Fitting a two-helix minibinder to a VapC toxin

How can one small protein match a surface that is oily in some places and charged in others? The site here, on a type II toxin-antitoxin VapC family toxin from Mucilaginibacter, combines hydrophobic side chains, a strand with backbone groups open to hydrogen bonding, and acidic residues. Burying nonpolar surface is generally favorable, while burying a polar group without a partner is costly.

The target sequence: MQFLIDTHVLIWYLDGSEKLPDRIRNIINDTDNDIIVSIVSLWEVVIKTSKHKRLSIDITFADVYNHIVDRDYLLLNVSLQHLNTLETLTLHHGDPFDRMLIAQALTEGLTIISADRQFDAYPANVSW

The 84-residue starting binder: SEEKREKIREFLDQSQILTDQYFSLKKEIKQVKKEIKESDGFASKEAKEERLKSLKKLSKFLTKQFVELEFHGFEMFLEEMAEN

The two are predicted to dock like this:
């Protein structure tokens, strides 16, 4: 099954955080699942680190990047189709990172793993 | 502007080429990993593990180029949003 994980989920996984439920950790660890990380999530890590608003005290961009490469997660770029879908989305909130993740999930038919209940306002499938 | 629209189109074209290469490589890596897991011969397994090592080395190279191109495109996108 294919899952698009958000930035916080990825950080919590790397950090061993208790905020990540065992059910979600098991989904990520299951080798039969395709774990997909958006390029937008990598960009979010870079931006928040440079603004001193870090997603984690101990997790760096290099940690995130190396983990993706080492575990062979699928890194999903932004395509023209994703941008077309984004144009059609109603502006429910202002976070461009979240809106892009939703557009990508809708376009690709992916289930999003995120604790953020704001995703529930969109027609995307969300798992937590 | 027309000049920025053309740069975005060039970016999307280049991104598609790298995307096809990247995803094709990731499929091959996944397939080789599956073959290693199902292998019952040491010599056959060793040859496949050597291929996997080569594929992962190429994957590191392509991932770097992929991320660098996509970050450039993302900066262009943010500039367009800020100009609104």
């Amino acid at each position: 099954m294919q899952f698009l994980i958000d930035t916080h989920v990825l950080i919590w996984y790397l950090d061993g955080s208790e905020k990540l439920p065992d059910r979600i950790r098991n989904i990520i660890n299951d080798t039969d699942n395709d774990i997909i990380v958006s390029i937008v999530s990598l960009w979010e890590v870079v931006i928040k680190t440079s603004k001193h608003k870090r997603l984690s005290i101990d997790i760096t961009f290099a940690d995130v990047y190396n983990h993706i490469v080492d575990r062979d997660y699928l890194l999903l770029n932004v395509s023209l189709q994703h941008l077309n879908t984004l144009e059609t989305l109603t502006l429910h909130h202002g976070d461009p990172f979240d809106r892009m993740l939703i557009a990508q999930a809708l376009t690709e038919g992916l289930t999003i793993i995120s604790a953020d209940r704001q995703f529930d306002a969109y027609p995307a499938n969300v798992s937590w | 502007s027309e000049e920025k629209r053309e740069k975005i189109r060039e970016f999307l074209d280049q991104s598609q080429i790298l995307t096809d290469q990247y995803f094709s490589l990731k499929k091959e890596i996944k397939q080789v990993k599956k073959e290693i897991k199902e292998s019952d011969g040491f010599a056959s397994k060793e040859a496949k593990e050597e291929r996997l090592k080569s594929l992962k080395k190429l994957s590191k190279f392509l991932t770097k180029q992929f991320v660098e191109l996509e970050f450039h495109g993302f900066e262009m996108f943010l500039e367009e949003m800020a100009e609104n």

All structures and changes in binding described here are computed, not measured. Each design is made from the working design, the best so far, and compared with it. Residues belong to the binder unless assigned to the target.

1. F71, on the second helix, packs against target I39, L42, W43, V46 and F61, while E75 grazes target W43. Does the F71P, E75K design gain or lose predicted affinity? It loses a great deal, and no reliable pose emerges. Proline probably both empties the hydrophobic patch and disrupts the helix, though E75K may contribute.

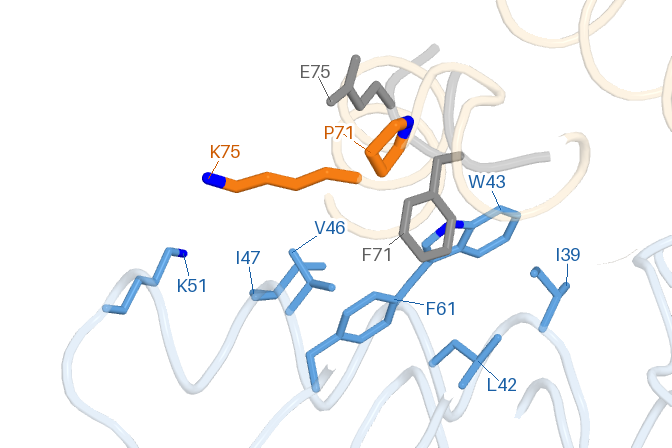
F71P and E75K near target I39, L42, W43, V46 and F61, with old side chains gray, new ones orange and target residues blue. Only one of the repeated predictions is pictured each time, with dashes for its possible hydrogen bonds; the text counts only contacts that most of the models share.

2. F74, about a turn further along, rests on target W43. Does F74L impair predicted binding? No, it improves it. Leucine reaches target I39 and V40 as well as W43, and V67 picks up target L42. The smaller side chain seems to fit this surface better. F74L enters the working design.

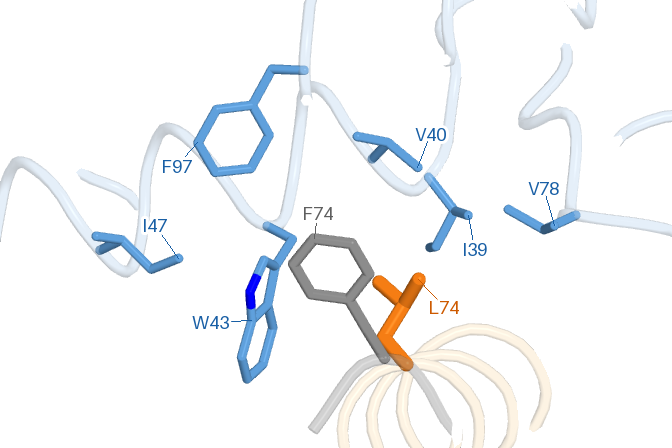
F74L beside target I39, V40 and W43.

3. K26, on the first helix, forms a salt bridge with target D72 and packs against target L74. Should K26E be considered a downgrade? Yes, a large one in the prediction, with no dependable pose. Reversing the charge presumably turns attraction to the aspartate into repulsion.

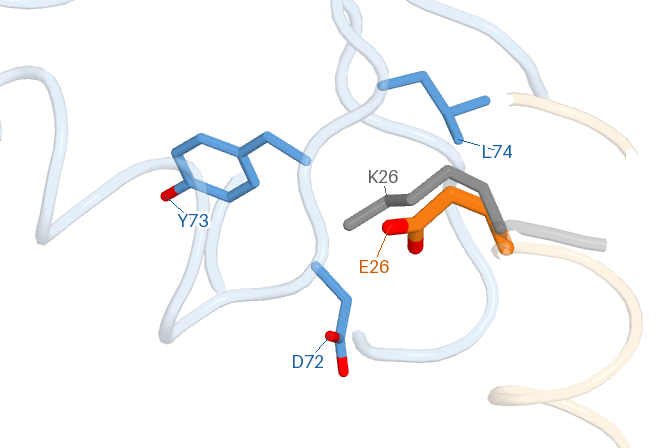
K26E near target D72, Y73 and L74.

4. On the first helix, T19 hydrogen-bonds to target N77 and F23 lies against target L74. After T19N and F23Y, is the binder expected to bind more or less avidly? More avidly, it seems. N19 only brushes target N77, but Y23 packs against target L75 and hydrogen-bonds to its backbone. The added hydroxyl is a plausible cause, although neither substitution is tested alone. Both are carried forward.

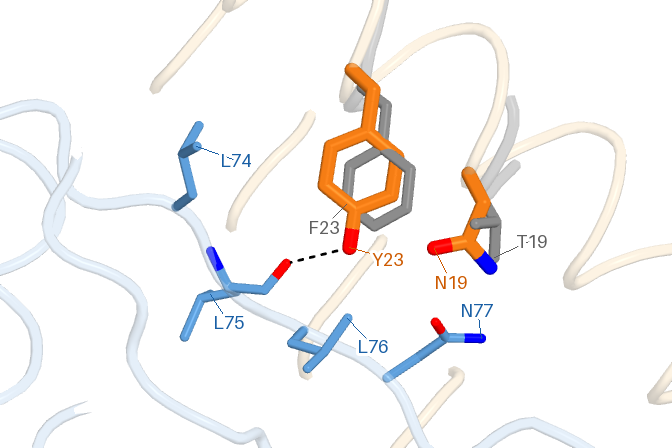
T19N and F23Y along target L74, L75, L76 and N77.

5. F71 sits in the hydrophobic patch around target W43, which the binder's L74 also touches. Do F71E and L74S send predicted binding up, down or nowhere? Far down, and the model cannot place the binder with confidence. A carboxylate and a small hydroxyl side chain are probably poor replacements on so oily a surface.

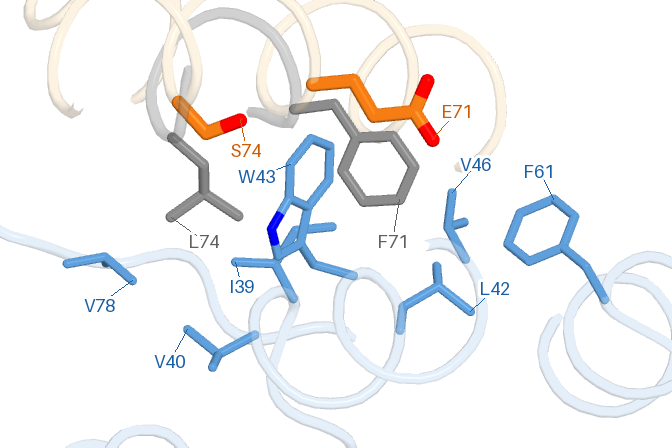
F71E and L74S laid onto the earlier pose, near target I39, V40, W43 and F61.

6. E70, on the second helix, lies against target I39 and N77, and the binder's L74 against target W43. Do E70T and L74I weaken or strengthen predicted binding? They weaken it greatly. T70 keeps only target I39, I74 still meets target W43, and Y23 shifts its packing from target L75 to L74. Both new residues branch at the beta carbon, which may suit this helix poorly, but their effects cannot be separated.

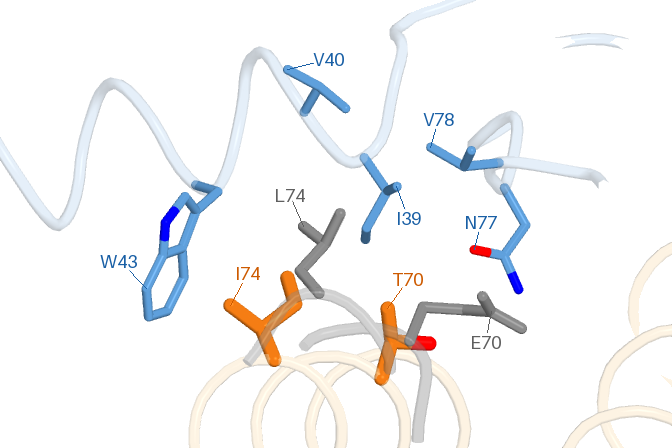
E70T and L74I near target I39, W43 and N77.

7. Y22 and Y23 each pack against target L75 and hydrogen-bond to its backbone. Does the Y22F, Y23K design gain or lose predicted affinity? It loses affinity. F22 keeps the packing without the hydrogen bond, and K23 finds no lasting partner. The tyrosine hydroxyls probably help hold the target's strand, though their separate shares are unknown.

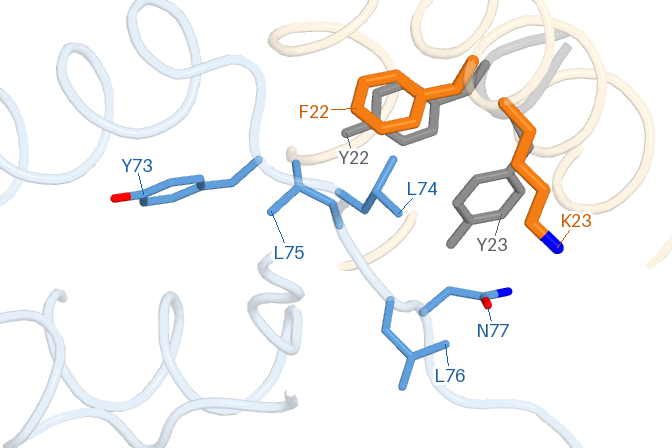
Y22F and Y23K beside target L74, L75 and L76.

8. Y22 holds target L75, while F71 covers the patch around target W43. Do Y22I and F71M impair predicted binding? Yes, severely. I22 loses steady contact, and M71 retains only target W43 and F61. New hydrogen bonds from Q16 and N19 to target N77 do not compensate. Hydrophobicity alone appears insufficient, with ring shape likely to matter at one or both positions.

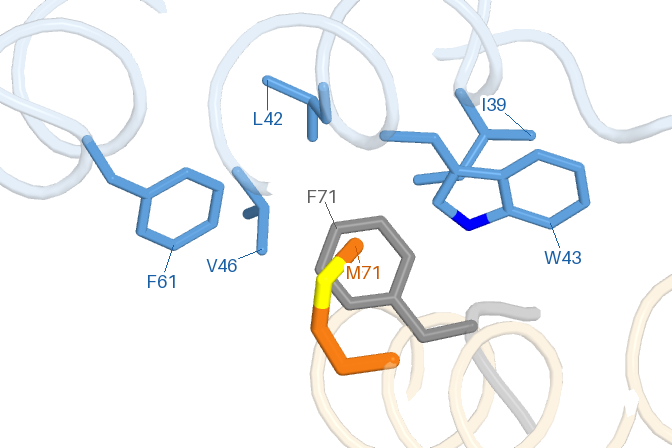
F71M among target I39, L42, W43, V46 and F61.

9. V67, on the second helix, nestles against target I39, L42 and Y65. Is V67E a downgrade from the working design? Yes, a steep predicted one, leaving no credible pose. Glutamate would probably have to bury its charge among nonpolar neighbors.

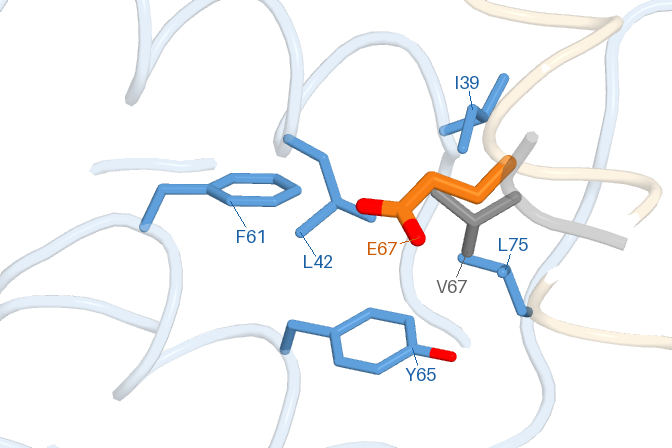
V67E near target I39, L42 and Y65.

10. Next door, F66 spans target I39, L75 and N77. After F66I, does the modelled binder hold on more or less avidly? Much less avidly, it seems. Isoleucine only skims target L75 and N77, and Y23 loses its hold on target L75. The shorter, branched side chain apparently cannot fill the ring's space.

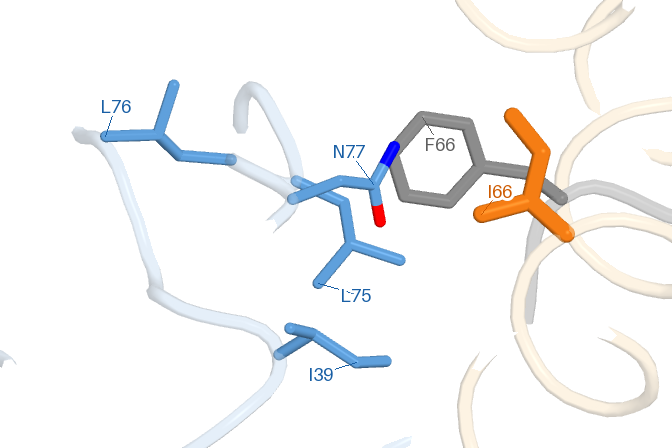
F66I facing target I39, L75, L76 and N77.

11. F66T replaces that same ring, which meets target I39, L75 and N77. Is predicted binding up, down or flat? Sharply down. Threonine just grazes target N77, and Y23 again lets go of target L75. Since polar and nonpolar replacements both fare badly, lost size and shape are the likelier explanation.

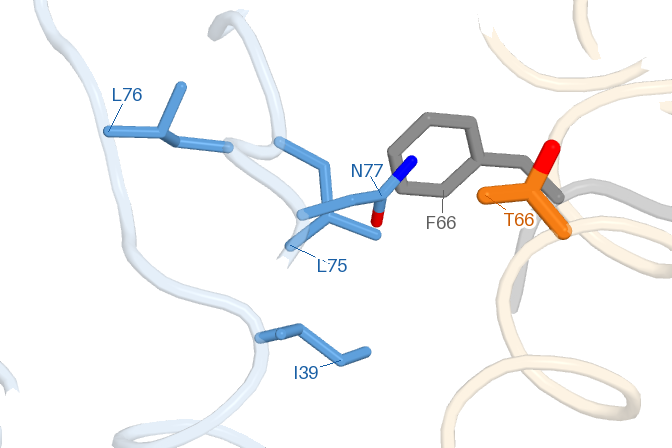
F66T facing target I39, L75, L76 and N77.

12. F11, on the first helix, has no persistent target contact, while E70 lies against target I39 and N77. Do F11Y and E70H weaken or strengthen predicted binding? They strengthen it greatly. Y11 brushes target N77 and V78, and H70 keeps the glutamate's partners. N19 gains a hydrogen bond to target N77, F66 reaches target L76 and F77 meets target L80, although some contacts elsewhere lapse. Removing a charge beside target I39 may help, but the contacts do not settle which substitution matters. Both join the working design.

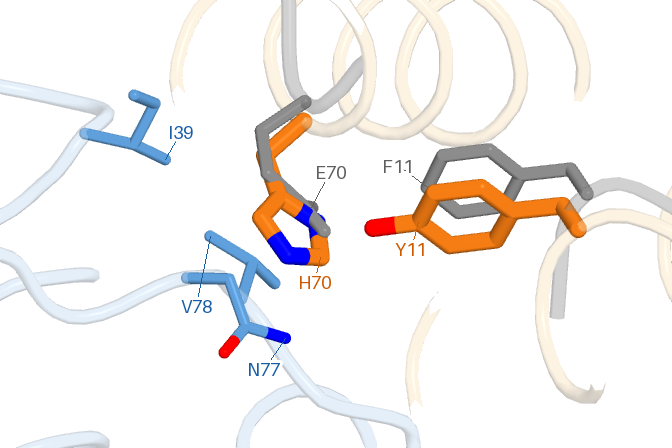
F11Y and E70H near target I39, N77 and V78.

13. T63, on the second helix, touches target Y65 and V69, and the binder's L74 now touches target V40 and W43. Does the T63L, L74S design gain or lose predicted affinity? It loses heavily, with no trustworthy pose. Serine probably gives up useful hydrophobic packing, and leucine at 63 may crowd its neighbors.

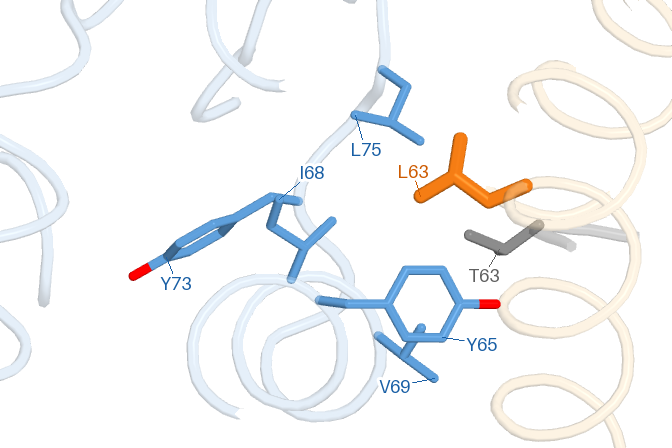
T63L laid onto the earlier pose, near target Y65 and V69.

14. K33, on the first helix, pairs with target D72, and F71 packs against target I39, L42, W43 and V46. Do K33I and F71K impair predicted binding? Yes, badly. I33 makes no stable contact, and K71 touches only target F61. Losing the salt bridge and vacating the hydrophobic patch could each contribute.

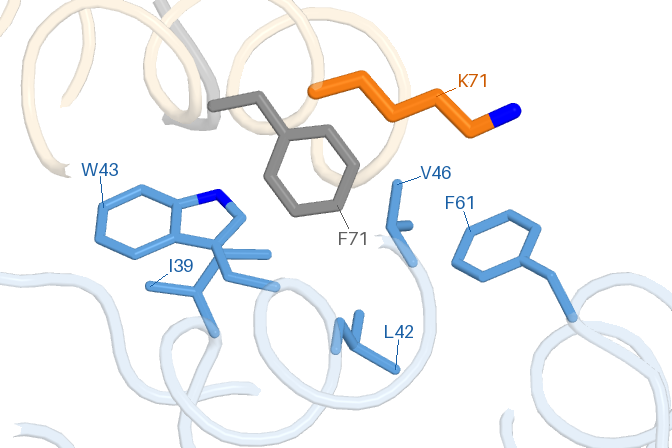
F71K near target I39, L42, W43, V46 and F61.

15. Y22 offers target L75 both packing and a backbone hydrogen bond. Should Y22D count as a downgrade? Yes, a major predicted downgrade, and the pose becomes uncertain. Aspartate is probably too short for either role, and it adds negative charge near an acidic part of the target.

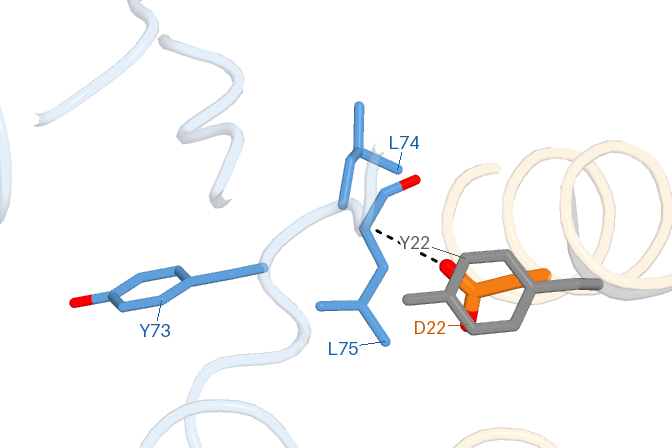
Y22D beside target Y73, L74 and L75.

16. K37, on the first helix, lightly touches target T31, while F66 lies along target L75, L76 and N77. After K37L and F66I, is binding predicted to be more or less avid? Far less avid, it seems. L37 has no consistent contact, I66 merely grazes target L75, and Y23 loses its backbone hydrogen bond. F66I was very costly alone in design 10, so it probably accounts for much of this.

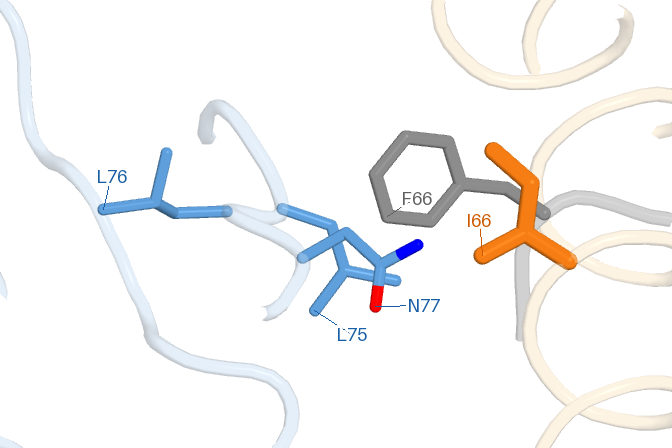
F66I beside target L75, L76 and N77.

17. T63 meets target Y65 and V69, and F71 occupies the patch around target W43. Do T63V and F71R move predicted binding up, down or not at all? Far down. The binder adopts a different pose, with V63 against target A62 and R71 in a salt bridge with target D58. Arginine may favor an acidic partner over the oily patch, though valine's part is unresolved.

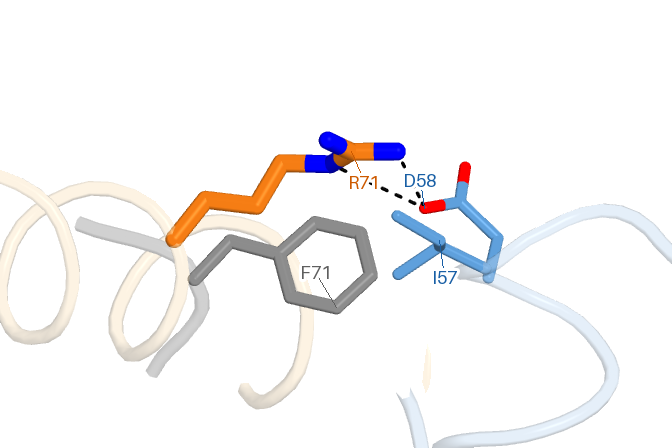
F71R with the old binder laid onto the new pose, near target I57 and D58.

The best overall is design 12, carrying F11Y, T19N, F23Y, E70H and F74L. It is predicted to bind far better than the start, and its interface is modelled with confidence.

Its sequence: SEEKREKIREYLDQSQILNDQYYSLKKEIKQVKKEIKESDGFASKEAKEERLKSLKKLSKFLTKQFVELHFHGLEMFLEEMAEN

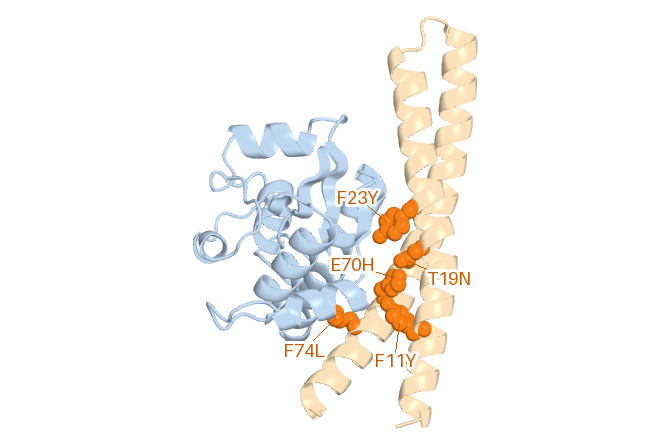
The final complex, with the target pale blue, the binder pale orange and side chains that differ from the start as orange spheres.

What does this target want from a binder? On the hydrophobic patch around target I39 and W43, the predictions favor a small nonpolar valine at 67, phenylalanine at 71 and leucine at 74, although 71 is only ever changed alongside another position. Along target L75 to N77, they favor phenylalanine at 66 and tyrosines at 22 and 23 that can hydrogen-bond to the backbone. Histidine at 70 with tyrosine at 11 is favored as a pair. Near target D72, they favor positive charge, most clearly at 26, with K33 and K56 also forming salt bridges.

The predictions argue against charged or small polar residues on the hydrophobic patch, proline within the second helix, shorter replacements for the rings at 22 and 66, and acidic residues facing target D72.